User: The target is a cupin type-2 domain-containing protein: MPALDPTAVPETRGSGYPEPFRSRMGDRLKRRLGEACGLTKFGVNLVTLGSGGQSALRHWHSLEDEFVYVLAGEVVLVSDAGEQTLGAGTCAGYPAGRRDAHHFVNRGTVPAVYLEIGNRIDGDNAFYPDDDLMWCDGGDGAYGAHKDGRRYSD

The starting antibody Fv, numbered sequentially along each chain, is: VH: QVQLVQSGSEVKKPGASVKVSCKASGYTFTKYYLSWVRQAPGQGLEWMGWIEPVFGITKYGNNLQGRVTVTTDTSTATAYMEVRSLTSDDTAVYYCARLVSGLDDSGLDVWGQGTLVTVSS VL: DVVMTQSPLSLPVTLGQPASISCRSSQSLVNSDGNTFLNWFQQRPGQSPRRLIYKASNRSSGVPDRFSGSGSGTTFTLKISRVEAEDVGIYYCMQDKQVPLTFGQGTKVEIK

Modelled complex:
């Protein structure tokens, strides 16, 4: 297969979160590079995160590893240990099962660009210490619920 | 050591285009956005736009959208700004400036020497 | 757009005396984490602008300590504790909280 020009891969906006969480992501655009290359076992996304945007709700995964490499601008890594600034040329990784909930926030004026990589493992779940959200198995796919089990509207 | 060196002054007729260069040295060009600012004679400063040099992310000022294009060449660490369809209102000194944005620093921290563009019939 | 309004627009000063320049923004320049996105620049006659202050109160490297910035929200002040002859020029505030980046009209400082 020939090399891929990342800028030719369409940007997509939005997230798989239910409201009110979806709109909290802010200005976040993804180019799904892994899918464009036909990869199925792990995700590779080129993310442009605008001023005030965030990568995800602060979370950790039971079965999936996560890796982020910053390519342009600056993001703040918010984790259980505190906050750390990541500029271009820096990276962070979170192995599966580590309960150090994390996400990235752009607190600057200019967009940041980072590469996000994570494997895709059946039975994985994500956990959100700061938010009333959990994922439940609906038989034909996962759905978001309150931590008491009430389903968010879709 | 951080330095932005711009191309020389230009005289243009109305309707023409001008392209100003800004060569960076003393820092990693690809790690920072670069901004363009202009100043008409005896007037204040007007932000024109910025560019992220690797991915080409741009944003332009409201009054200049459609006539201004900012580009970079990362192999030569050089930014370019082009203004099309010039009028006498475009007579100004044009500056490039490095844009920092982050937790510890922000703003236009290093400026080029400026390029005078004169638009006259 | 965030409108930046400076006062005074002209400031005659006496050598060795303090000077003060005010800047007001039409919207708050403080973001959700408490950072203030206000800059001050000096432009000496015939020169390009030079950043003096960023994030309202931080002096840029190489800027003398007679320059100080203060303020938060929508009202900001640049102070020169003891004016020197080299301080003649035009001073601009600028916000970098949101696009478009916007400048005040400038304050011309000259020795009387």

Advisor: Every structure here is predicted, and every statement about binding is inferred from those predictions rather than measured.

User: What does heavy Y33L+E52M do?

Advisor: Heavy Y33, in CDR-H1, lies against target V110 and P111 and hydrogen-bonds to the P111 backbone. Heavy E52, in CDR-H2, touches target A72. Predicted affinity is far lower than at the start, and the complex cannot be reliably placed. Leucine lacks both the ring and the hydroxyl, a plausible cause, though the methionine may contribute.

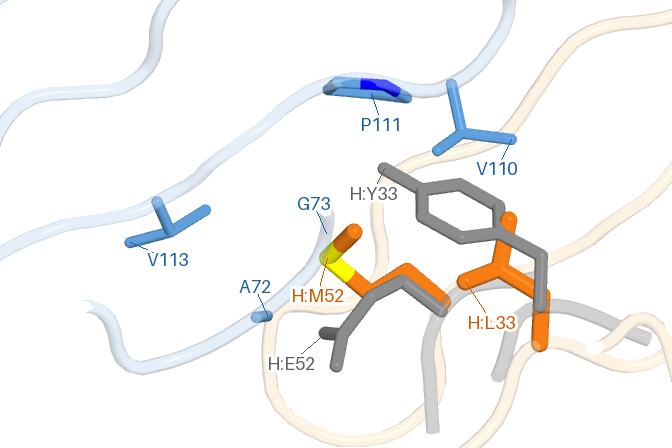
Heavy Y33L+E52M near target A72, V110 and P111, with old side chains gray, new ones orange and target residues blue. Dashes in these pictures mark polar contacts in a single prediction; the discussion ignores those that don't recur across predictions.

User: How about heavy T58I+L103R with light N31V?

Advisor: Heavy T58 has no consistent target contact. Heavy L103, in CDR-H3, hydrogen-bonds through its backbone to target E74, and light N31, in CDR-L1, bonds to the backbone of target R107. This design is superior by the score and becomes the current lead.

Heavy R103 keeps the backbone bond, lies along target V76 and hydrogen-bonds to target T85. Neither heavy I58 nor light V31 steadily touches the target. Light F37 gains contact with target T109, while heavy W50 and light D96 lose their hold on it, and heavy S101 no longer rests against target V110. Arginine's long, polar reach is the likeliest benefit, but the mutations are not separated.

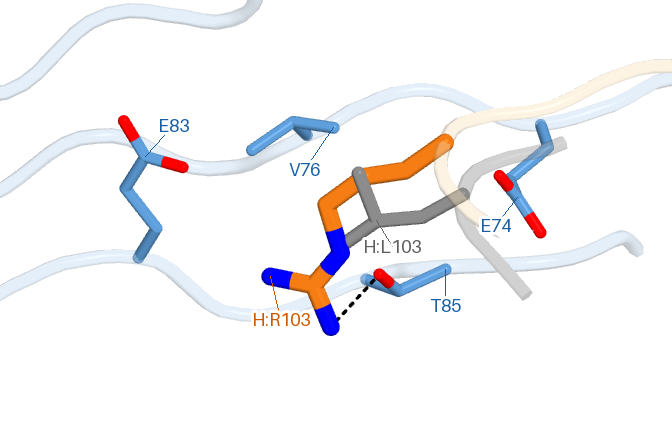
Heavy L103R with target E74, V76, E83 and T85.

User: From that lead, what about heavy D104I with light D96N?

Advisor: Heavy D104 only grazes target T85, and light D96, in CDR-L3, grazes target T109. The predicted effect is negative, so the lead stands. Heavy I104 makes no lasting contact, although light N96 forms a backbone hydrogen bond with target T109 and heavy S101 again leans on target V110. These contacts do not explain the decline.

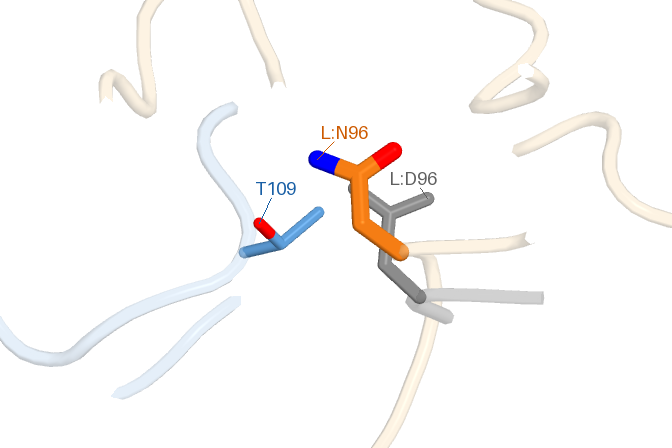
Light D96N beside target T109.

User: And heavy F55N+G102Q?

Advisor: Heavy F55, in CDR-H2, covers a hydrophobic patch made of target L46, L71, A72 and V113. Heavy G102, in CDR-H3, brushes target E74, R107 and G108. The design is far inferior to the current lead by the score, with no trustworthy binding geometry. Asparagine is probably too polar for the patch, and glutamine may crowd a spot where glycine needs little room.

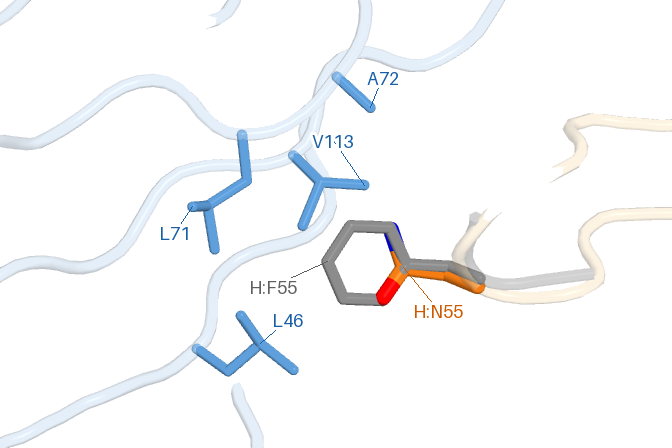
Heavy F55N, laid onto the earlier design's pose, with target L46, L71, A72 and V113.

User: What happens with heavy W50K+D104E?

Advisor: Heavy W50, in CDR-H2, rests on target V110 and P111, while heavy D104 skims target T85. Predicted affinity is much lower, and no dependable complex emerges. Replacing a broad ring with a flexible, charged chain likely suits those nonpolar residues poorly, though the glutamate cannot be cleared.

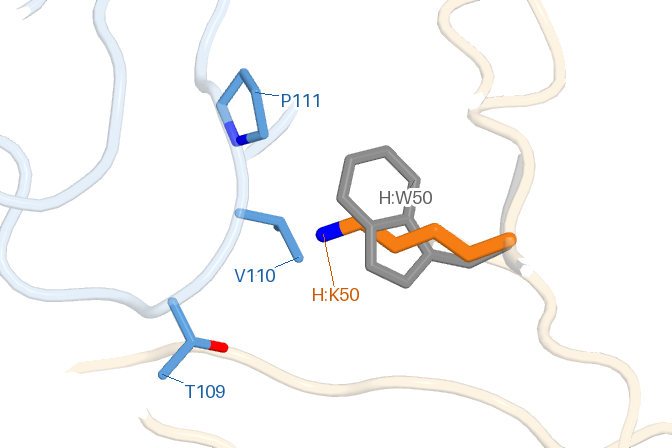
Heavy W50K, laid onto the earlier design's pose, with target T109, V110 and P111.

User: What of heavy Y33W+L99Y+S101G?

Advisor: All three sit at the same target loop. Heavy Y33 holds target V110 and P111, heavy L99 touches V110, and heavy S101 hydrogen-bonds to the backbone of target T109 and V110. The predicted effect is strongly negative, and the antibody's placement is uncertain. The hydroxyls at heavy 33 and 101 disappear while bulk grows at 33 and 99, so both lost bonds and crowding are plausible.

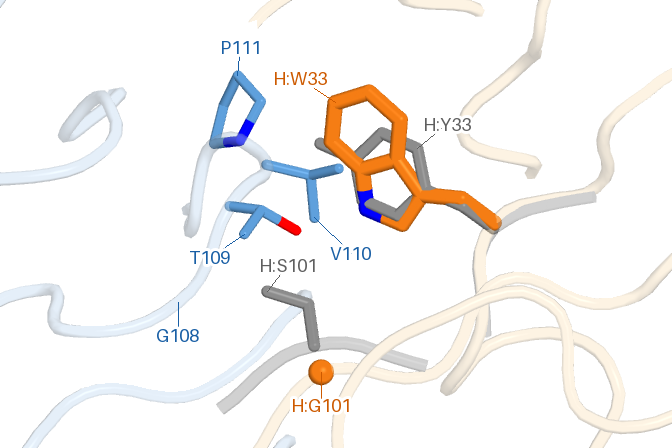
Heavy Y33W+S101G, laid onto the earlier design's pose, with target G108, T109, V110 and P111.

User: How does heavy F55Y+D104P fare?

Advisor: Heavy F55 sits on the hydrophobic patch around target A72, and heavy D104 has only its faint contact with target T85. By the score this is far inferior to the lead, and the binding mode is unresolved. Tyrosine's hydroxyl may be unwelcome on a nonpolar surface, or proline may distort CDR-H3.

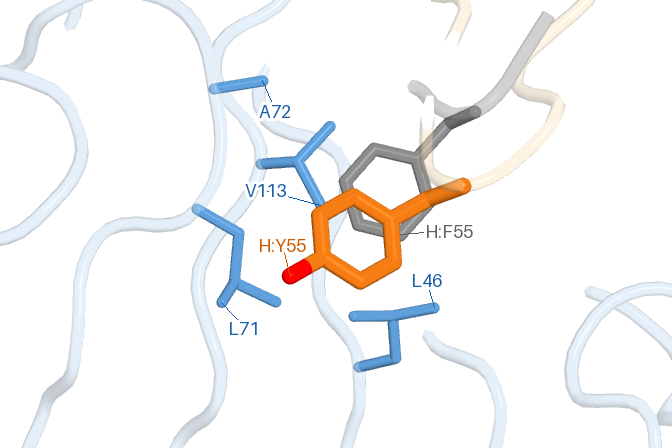
Heavy F55Y with target L46, L71, A72 and V113.

User: And heavy F55I with light V99T?

Advisor: Heavy F55 spans target L46, L71, A72 and V113, whereas light V99, in CDR-L3, has no regular target contact. Predicted affinity is higher, making this the current lead.

Heavy I55 touches only target A72 and V113, and light T99 stays out of steady contact. Heavy S101 settles against target V110, heavy R103 trades its hydrogen bond to target T85 for close packing, and light D33 stops resting on target R107. A compact hydrophobic side chain may seat the antibody better despite covering less of the patch, although the light mutation could share the credit.

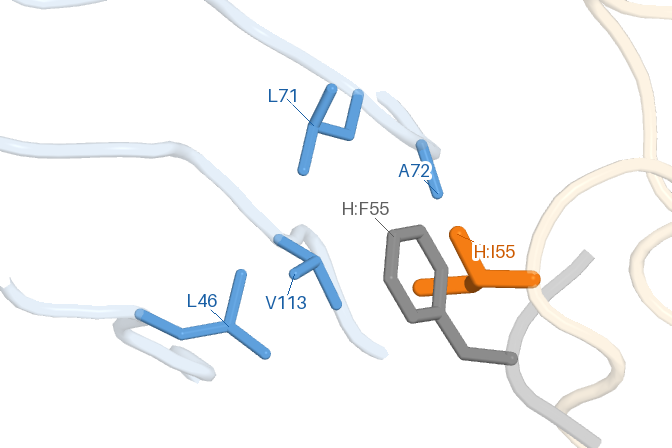
Heavy F55I with target L46, L71, A72 and V113.

User: Building on that, what does heavy L99R+S101Y+G102A do?

Advisor: Heavy L99 and S101 both touch target V110, with S101 also bonding to the backbone of target T109 and V110. Heavy G102 passes close to target E74, R107 and G108. The predicted effect is sharply negative, leaving no credible docked arrangement. Every replacement is larger, and arginine brings charge beside a valine, so CDR-H3 probably no longer fits the target loop.

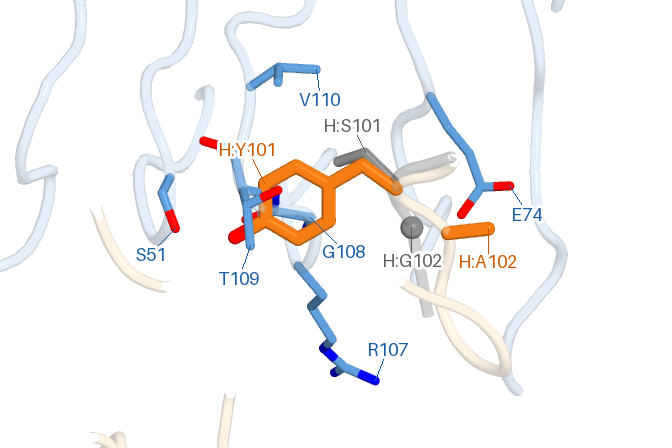
Heavy S101Y+G102A, laid onto the earlier design's pose, with target E74, R107, G108, T109 and V110.

User: What about heavy L99M with light N35D+S60A?

Advisor: Heavy L99 contacts target V110, light N35 in CDR-L1 grazes target R107, and light S60 in CDR-L2 has no stable contact. Predicted affinity is essentially unchanged, and the lead stays.

Heavy M99 reaches both target T109 and V110. Heavy W50 picks up target T109, and light F37 picks up target G108. Light D35 still only grazes target R107 despite their opposite charges, and light A60 adds no contact. Methionine seems to be an acceptable hydrophobic substitute, but the extra contacts bring no net gain.

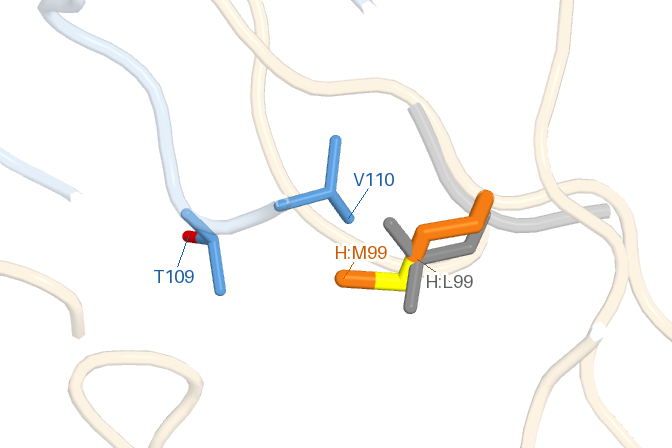
Heavy L99M with target T109 and V110.

User: What comes of heavy E52D+G102V with light D96F?

Advisor: Heavy E52 touches target A72, heavy G102 skirts target E74, R107 and G108, and light D96 just reaches target T109. The design is greatly inferior by the score and cannot be positioned with confidence. Branched valine may not fit where glycine does, but the shortened acid and the bulky phenylalanine are also suspects.

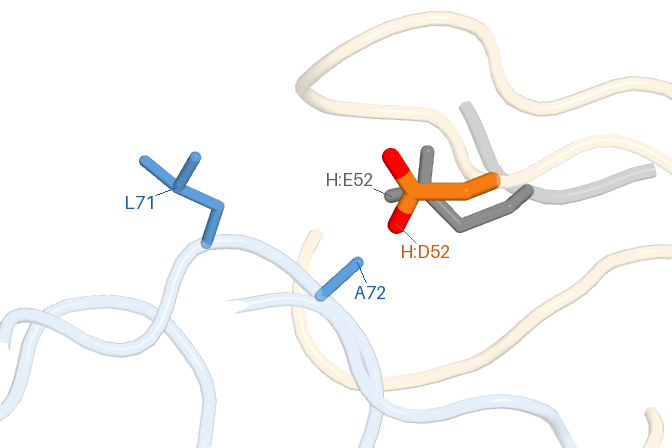
Heavy E52D with target L71 and A72.

User: And heavy G102T with light V31N+F37Y?

Advisor: Heavy G102 lies near target G108, light V31 has no persistent contact, and light F37 in CDR-L1 presses on target T109. Predicted affinity is far lower, without a reliable model of the complex. Light V31N merely restores the starting residue, so suspicion falls more on the added bulk at heavy 102 or the new hydroxyl at light 37.

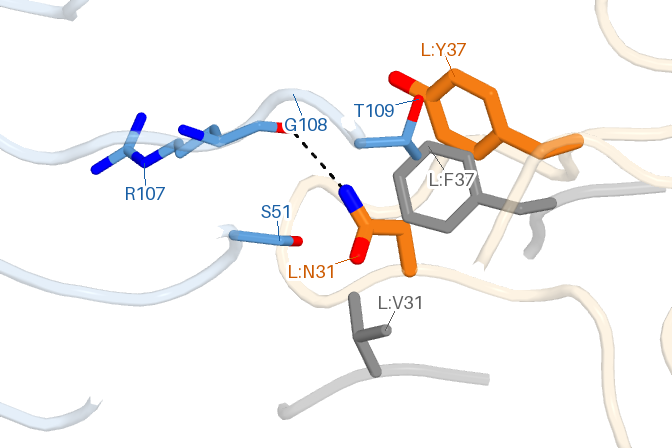
Light V31N+F37Y with target R107, G108 and T109.

User: What about heavy G102T with light F37Y+D96N?

Advisor: Heavy G102 brushes target G108 and its neighbors, light F37 rests on target T109, and light D96 only grazes it. The predicted effect is again strongly negative, with the docking undetermined. The pair of heavy G102T and light F37Y recurs with a different companion, which implicates it without showing which member matters.

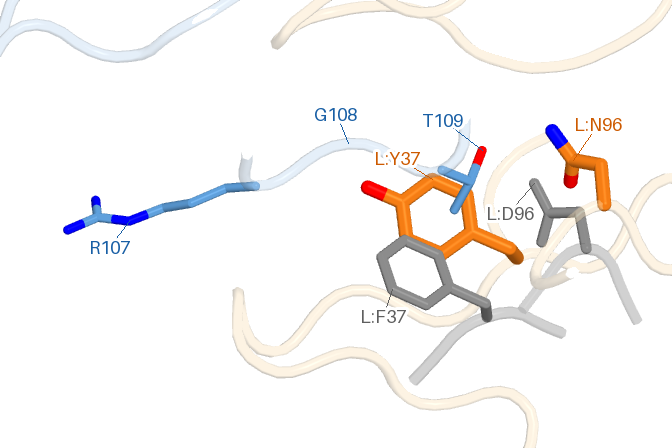
Light F37Y+D96N with target R107, G108 and T109.

User: How does heavy Y33M+E52I+G102S turn out?

Advisor: Heavy Y33 engages target V110 and P111, heavy E52 meets target A72, and heavy G102 sits near target G108. It is far inferior to the current lead by the score, and no convincing complex forms in the prediction. Methionine cannot replace tyrosine's hydrogen bond, and even serine may crowd heavy 102, but neither effect is separable from losing the glutamate.

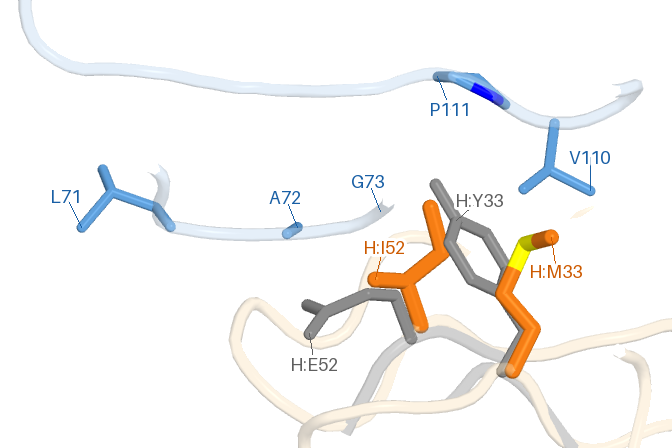
Heavy Y33M+E52I, laid onto the earlier design's pose, with target L71, A72, V110 and P111.

User: Which design is best overall?

Advisor: The current lead, carrying heavy F55I+T58I+L103R and light N31V+V99T. Its predicted affinity is far higher than the start's, and the modelled interface is moderately confident.

Its sequence is: VH: QVQLVQSGSEVKKPGASVKVSCKASGYTFTKYYLSWVRQAPGQGLEWMGWIEPVIGIIKYGNNLQGRVTVTTDTSTATAYMEVRSLTSDDTAVYYCARLVSGRDDSGLDVWGQGTLVTVSS VL: DVVMTQSPLSLPVTLGQPASISCRSSQSLVVSDGNTFLNWFQQRPGQSPRRLIYKASNRSSGVPDRFSGSGSGTTFTLKISRVEAEDVGIYYCMQDKQTPLTFGQGTKVEIK

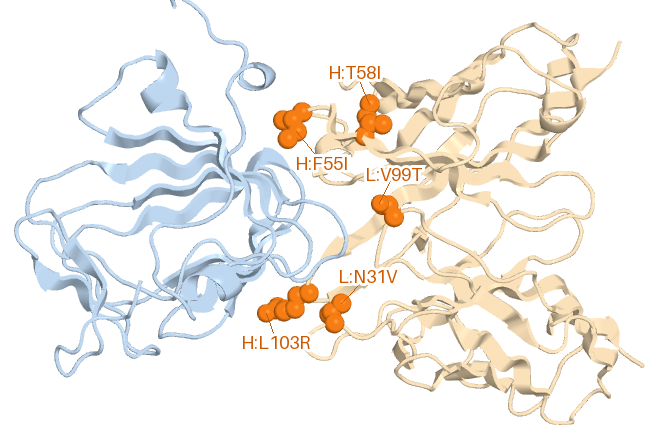
The whole final complex, with the target pale blue, the antibody pale orange and side chains that differ from the start as orange spheres.

User: So what does this target want from a binder?

Advisor: The predictions favor a close fit around the target's T109, V110 and P111 loop. That means aromatic rings at heavy Y33, heavy W50 and light F37, and hydrophobic side chains at heavy I57 and heavy 99, where leucine or methionine serves. Heavy Y33 and the small heavy S101 supply hydrogen bonds to the loop's backbone.

On the neighboring strands, they favor compact, nonpolar heavy I55 against target A72 and V113, with heavy E52 retained beside A72. Long, positive heavy R103 lies over target V76 and T85, keeps its backbone bond to target E74, and forms a salt bridge with target E83 in the final model.

They disfavor any side chain at heavy G102, polar groups at heavy 55, charge at heavy 50, large rings or charge at heavy 99, tyrosine at light 37, and replacing heavy Y33, E52, S101 or D104. Because every design changes several residues together, each of these preferences is an inference from combinations.